# Replacements in a minibinder against an HPF/RaiA family protein

Target, an HPF/RaiA family ribosome-associated protein from Pseudomonadota: MQVQVNTDRQIQGGESLARWVEQETLTRLARFREYLTRVEVFLSDENAGKAGASDKRCRMEARPAGRPPVTVTATADKVADAFIATTDKLVRALETDIGRGKNHKGSDTIRTADGE

Starting minibinder, 71 residues: PENLIDFFQENREEIVGDNPEFDEELMSLVVDFEQHGGDAESAAELERLLERYSDAIAPEQRDDFLAFIRQ

All structures and binding outcomes described here were computed, and none was measured experimentally.

The site combined the target's hydrophobic L17, W20, V79, A80 and I84 with charged residues and a loop around Q12. On binder helix 1, I5 rested against target S16 and L17, and Q9 against W20, while D6 and R12 formed salt bridges with target R19 and E24. Binder N3 and D6 hydrogen-bonded to S16. Along binder helix 2, E24 met target I84, M27 met W20, S28 hydrogen-bonded to D81, V31 covered L17, V79 and A80, and Q35 reached the Q12 loop.

## Step 1

Q9S/E24I/M27V underperformed the starting design in silico and was dropped. The short serine at binder position 9 only grazed target W20, although V27 still met the ring. Binder I24 lost the contact that glutamate had made with target I84, so a more hydrophobic side chain did not bring closer packing.

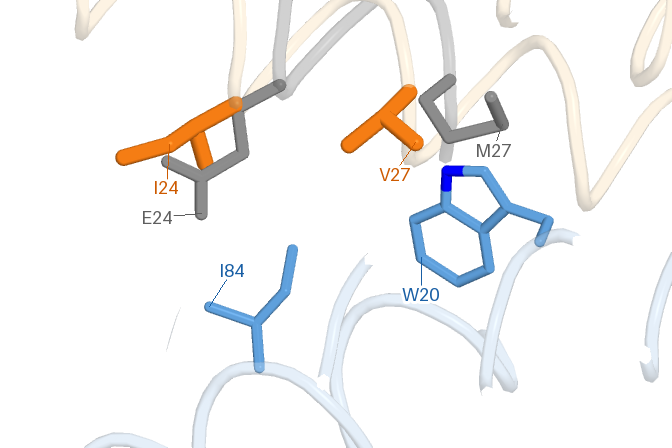
M27V and E24I with target W20 and I84, showing old side chains in gray, new ones in orange and target residues in blue. Dashes in these pictures mark polar contacts in a single prediction; a bond that most other predictions lack is treated as absent in the text.

## Step 2

With I5L/E21R/E24R, computed binding went up, and this became the best design so far. Binder R24 kept the contact with target I84 and added a salt bridge to D81, plausibly helping by putting a positive charge near that acid in place of a negative one. Binder L5 traded target L17 for W20 while staying against S16, and R21 made no lasting contact. The individual contributions were not separated.

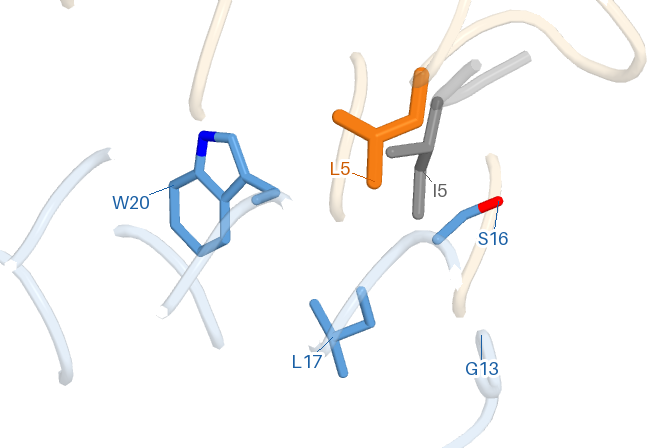
I5L with target G13, S16, L17 and W20.

## Step 3

L5V/M27E/E45T came out far behind in the prediction. Binder E27 gained a hydrogen bond to target W20 and a salt bridge to R28, but sat near the like charge of target E24. Binder V5 lost touch with target S16, as did the hydrogen bonds from N3 and D6, and T45 gave up a salt bridge to target K78. These costs apparently outweighed the new bonds.

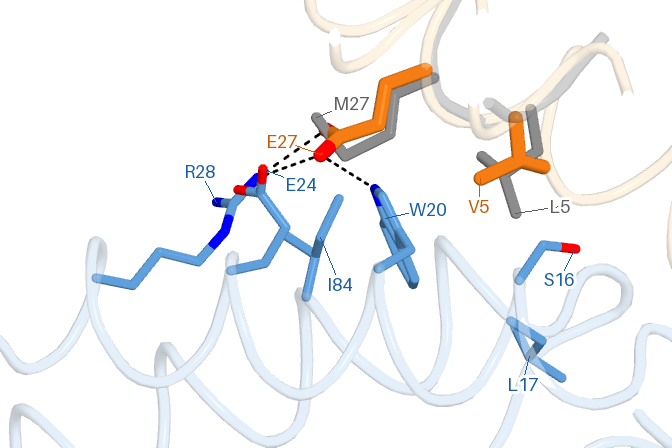
M27E and L5V with target S16, L17, W20, E24, R28 and I84.

## Step 4

Q9F/E34G/E45W greatly reduced predicted binding, and the binder could not be placed reliably. Binder Q9 had lain against target W20, E34 had grazed Q12, and E45 had paired with K78. Added bulk or the loss of that charge pair may have been responsible.

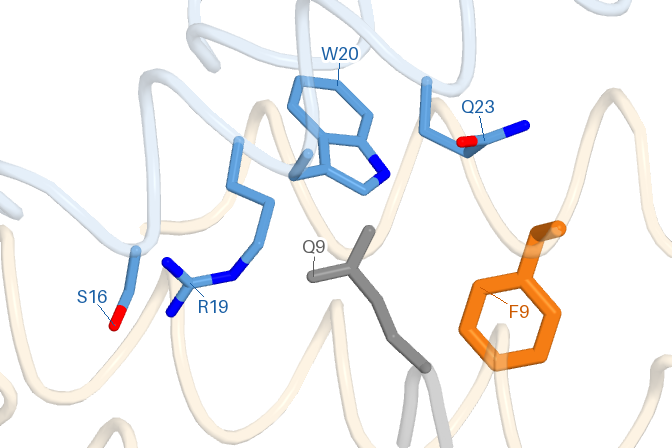
Q9F laid onto the earlier design's pose, with target S16, R19, W20 and Q23.

## Step 5

L5E/R12N/R24I was a far poorer predicted binder, with no dependable docking arrangement. It removed the binder arginines that paired with target E24 and D81, and put a carboxylate where leucine had met W20. Burying a charge against a ring is generally costly, so any of these changes could have mattered.

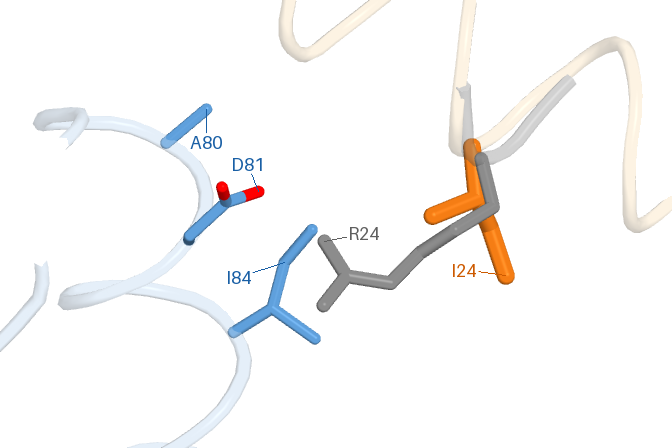
R24I laid onto the earlier design's pose, with target A80, D81 and I84.

## Step 6

After L5I/R12L/L29K, computed binding went down sharply and the binder's position became uncertain. Isoleucine had been accommodated at position 5 in the starting design, which cast suspicion on the other replacements. Binder L12 could not form a salt bridge with target E24, and K29 put a positive charge where leucine had touched target K78.

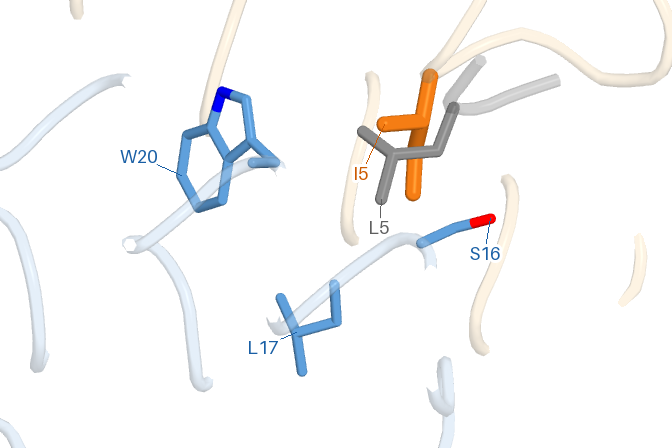
L5I with target S16, L17 and W20.

## Step 7

F8W/M27Q/Q35E came out behind in the prediction. Binder E35 gained a salt bridge to target K56 but lost the hydrogen bond to the Q12 backbone. Binder Q27 touched only W20, whereas methionine had also reached target E24 and I84. The new W8 had no consistent partner on the target.

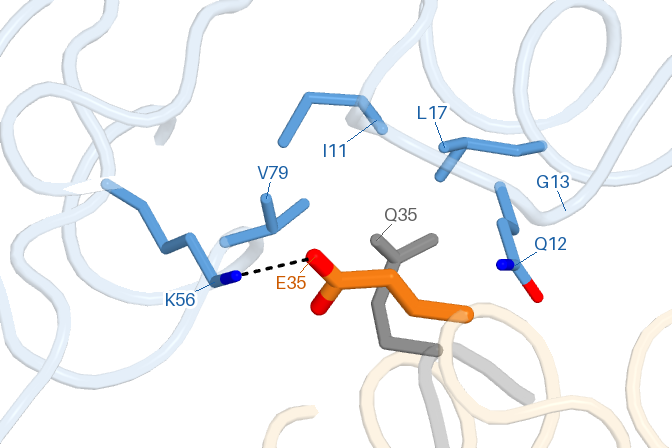
Q35E with target I11, Q12, G13, L17, K56 and V79.

## Step 8

L5T/Q9D/S28Y underperformed by a wide margin in silico and gave no trustworthy complex. Binder positions 5 and 9, both against target W20, became shorter and more polar. A large ring also replaced the serine that had hydrogen-bonded to target D81. Poorer coverage of W20 and crowding near D81 were both possible causes.

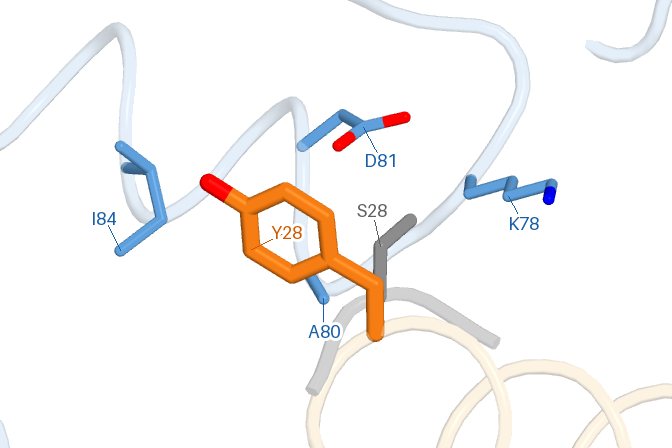
S28Y with target K78, A80, D81 and I84.

## Step 9

R12Y/R24K/Q35W left predicted binding essentially unchanged and was not carried forward. Binder W35 spread across target I11, L17, L43, S44, K56 and V79, without glutamine's hydrogen bond to the Q12 backbone. Neither Y12 nor K24 held a target contact, so the salt bridges to target E24 and D81 disappeared. The broader packing may have offset those losses.

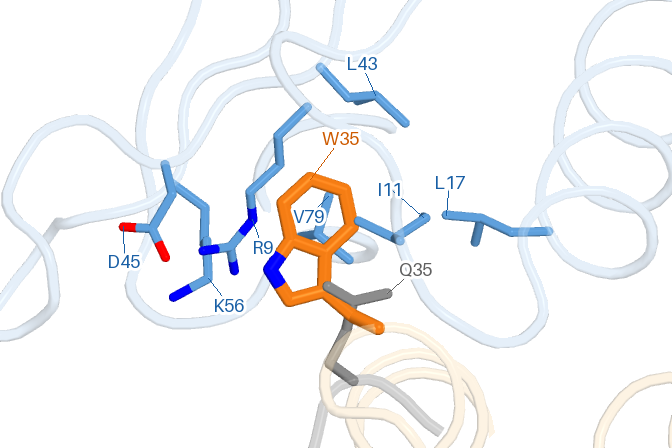
Q35W with target R9, I11, L17, L43, D45, K56 and V79.

## Step 10

Q9M/M27N/Q35E improved predicted binding and became the best design so far. Binder M9 lay along target R19 as well as W20, a plausible fit for a flexible, nonpolar side chain. Binder N27 gave up methionine's wider contacts but hydrogen-bonded to W20, without the charge glutamate had brought in step 3. Binder E35 paired with target K56. It had also done so in step 7, so that salt bridge did not by itself guarantee a gain.

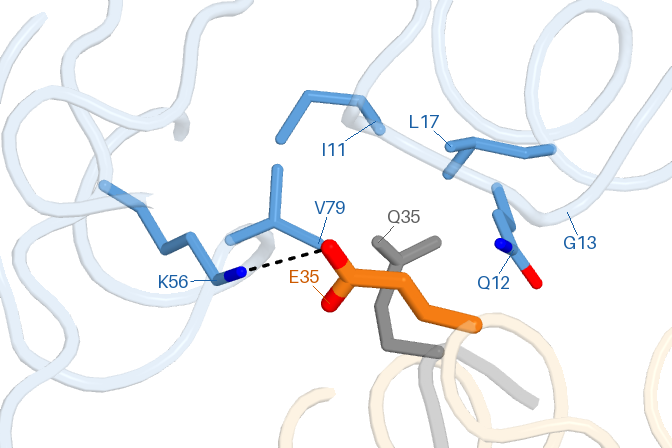
Q35E with target I11, Q12, G13, L17, K56 and V79.

## Step 11

With L5E/D6G/M9I, computed binding went down steeply. The binder docked differently, with E5 bonding to target K89 and the T73 backbone, and I9 also leaning on K89. Glycine could not reproduce the bonds from binder D6 to target S16 and R19. The new contacts seemed a poor substitute for the hold around S16 and W20.

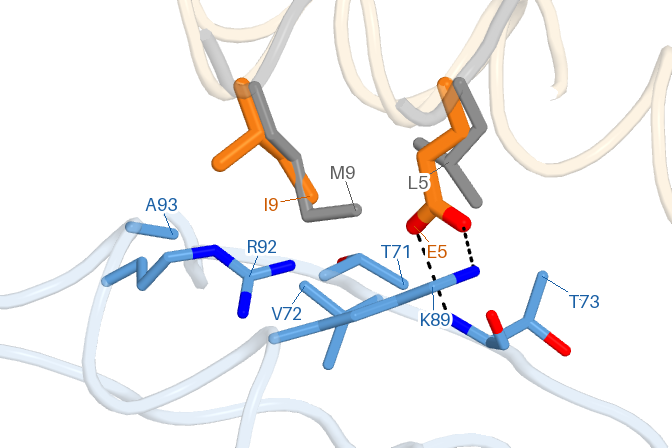
L5E and M9I, with the old binder laid onto the new pose, beside target T71, V72, T73, K89, R92 and A93.

## Step 12

L5F/M9Q/R12E fell far behind in the prediction, and its placement was unresolved. Reversing the charge at binder position 12 probably turned attraction to target E24 into repulsion. Phenylalanine may also have fitted poorly in leucine's space by target S16 and W20, while Q9 merely restored an earlier residue.

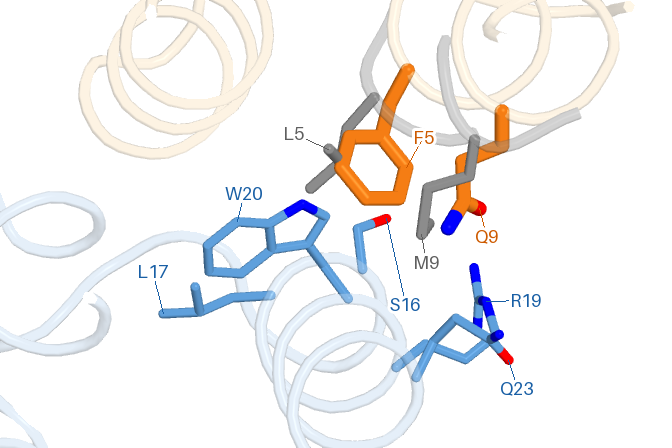
L5F and M9Q with target S16, L17, R19, W20 and Q23.

## Step 13

R24H/N27F/E45D gave a much poorer predicted binder that sat in a shifted position. Binder F27 touched target L17, W20 and A80 but lacked the hydrogen bond to W20. Binder H24 kept target I84 and lost D81, and the shorter D45 no longer paired with K78. The salt bridge from binder D6 to target R19 also broke, suggesting that the disturbance spread to helix 1.

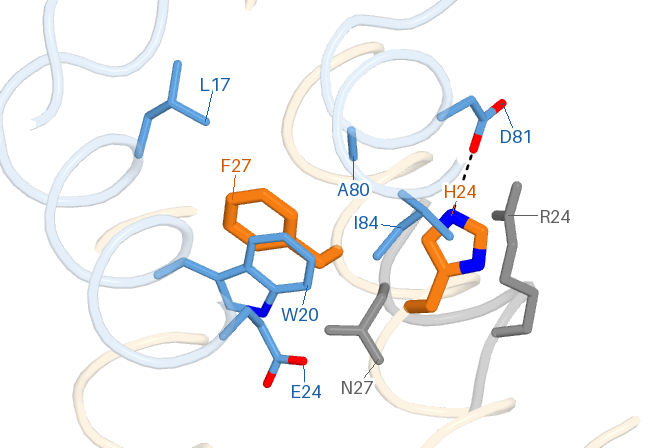
R24H and N27F with target L17, W20, E24, A80, D81 and I84.

## Step 14

For L5Q/N27V/D32Q, predicted binding was greatly reduced, and no reliable binding mode emerged. The binder lost both a nonpolar contact (L5) and a hydrogen-bonding side chain (N27) at target W20, along with a negative charge beside target K78. Which loss mattered most was unclear.

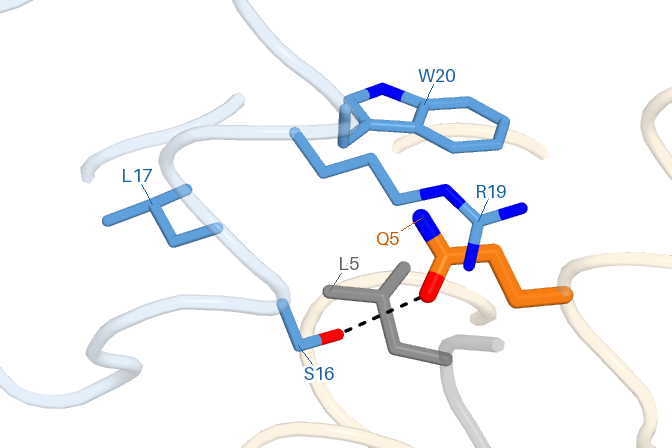
L5Q with target S16, L17, R19 and W20.

## Step 15

M9Q/R24E/E35Q, each a return to the starting residue, strongly underperformed in silico. Binder Q9 kept target W20 but lost R19, binder E24 held neither D81 nor I84, and Q35 lacked the salt bridge to target K56. This supported the joint value of M9, R24 and E35 without ranking them.

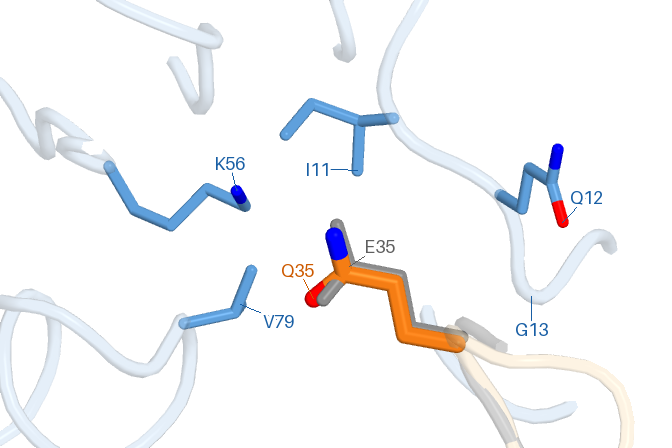
E35Q with target I11, Q12, G13, K56 and V79.

## Step 16

L29Y/E34H/F65M came out ahead in the prediction and became the best design so far. Where glutamate had only brushed target G13, binder H34 settled against it and hydrogen-bonded to its backbone. Neighbouring E35 gained a hydrogen bond to the target Q12 backbone. Binder Y29 met target K78 as leucine had, and M65 stayed out of the interface. A firmer hold on the loop was a likely explanation, though H34 was not tested alone.

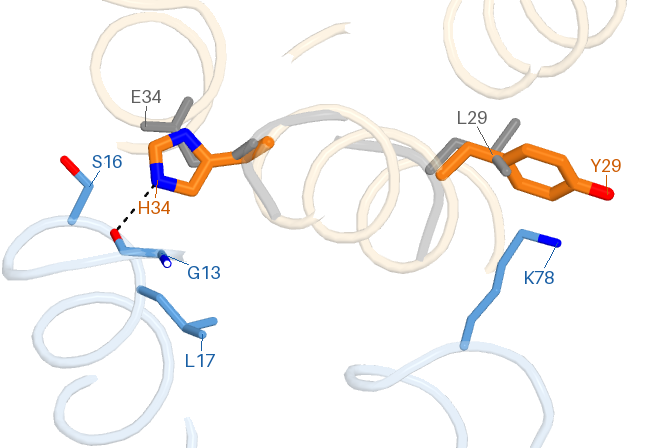
E34H and L29Y with target G13, S16, L17 and K78.

## Step 17

D6N/V31A/H34F sent computed binding far down and left the complex poorly defined. Binder N6 lacked the charge that had paired with target R19, and A31 offered less surface than valine to W20 and A80. The F34 side chain could not hydrogen-bond to target G13. Each change could have weakened a different part of the interface.

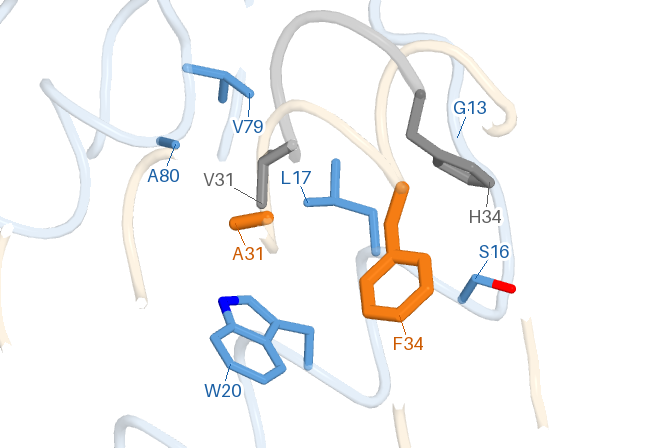
H34F and V31A with target G13, S16, L17, W20, V79 and A80.

## Step 18

L5R/S28R/D32S was a far poorer predicted binder and could not be docked with confidence. Long, charged side chains replaced the binder leucine at target W20 and the small serine at D81, while the acid beside target K78 was removed. Arginine could in principle pair with D81, but may have lacked room at binder position 28.

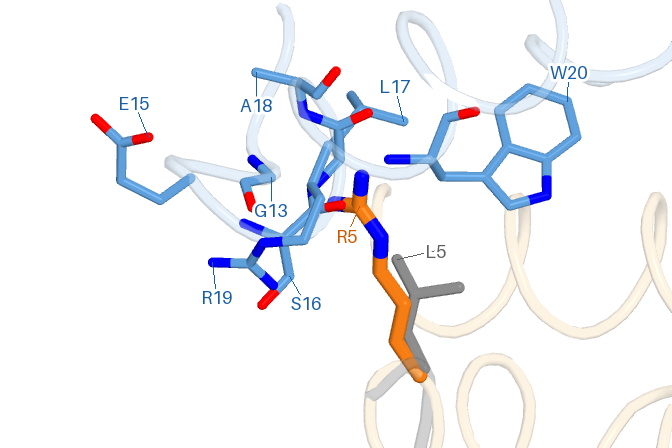
L5R laid onto the earlier design's pose, with target G13, E15, S16, L17, A18, R19 and W20.

## Step 19

H36K/A56K/Q61L came out about level in the prediction and was not kept. Binder H36 had only skimmed target K56, and none of the new side chains engaged the target, consistent with their having little effect.

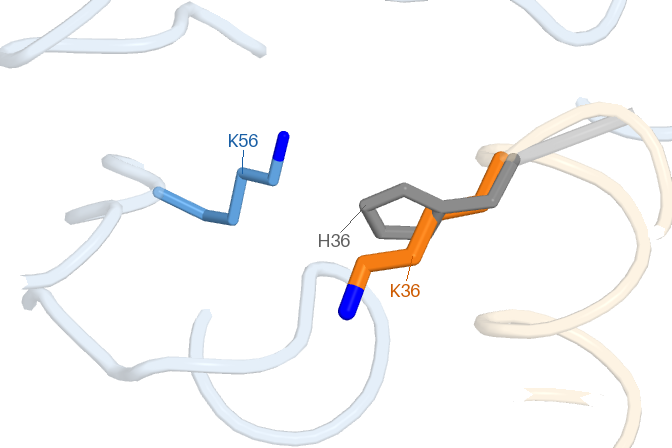
H36K with target K56.

## The best design and what the predictions favored

The best design overall came from step 16: PENLLDFFMENREEIVGDNPRFDRELNSYVVDFHEHGGDAESAAELERLLERYSDAIAPEQRDDMLAFIRQ

It carried I5L/Q9M/E21R/E24R/M27N/L29Y/E34H/Q35E/F65M, accumulated in steps 2, 10 and 16. It far outperformed the starting design in silico, and its interface was modelled with confidence.

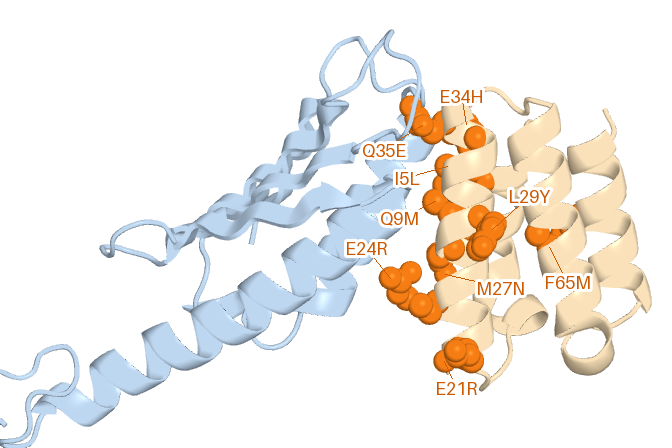
The whole final complex, with the target pale blue, the binder pale orange and side chains that differ from the start as orange spheres.

Because replacements always came in groups, preferences at single positions remained inferences. Around target W20, the predictions favored nonpolar binder side chains of moderate size (L5, M9 and V31) together with a small, neutral hydrogen-bonding one (N27). At the target's Q12 and G13, they favored side chains able to bond to the backbone, as binder H34 and E35 did. Tryptophan at 35 was a possible alternative based on packing.

The predictions also favored matched charges: binder D6 with target R19, R12 with target E24, R24 with target D81, E35 with target K56, and E45 with target K78. Reach appeared to matter too, since neither K24 nor D45 preserved its salt bridge. Binder N3 and S28 supplied hydrogen bonds to target S16 and D81, while Y29 and D32 lay against K78.

The predictions argued against replacing binder L5, since every variant that did so fell far behind. They also disfavored combinations that put bulk at binder position 28, placed an acid at 12, 24 or 27 near the target's own acids, or removed the binder's charge at 6, 32 or 45.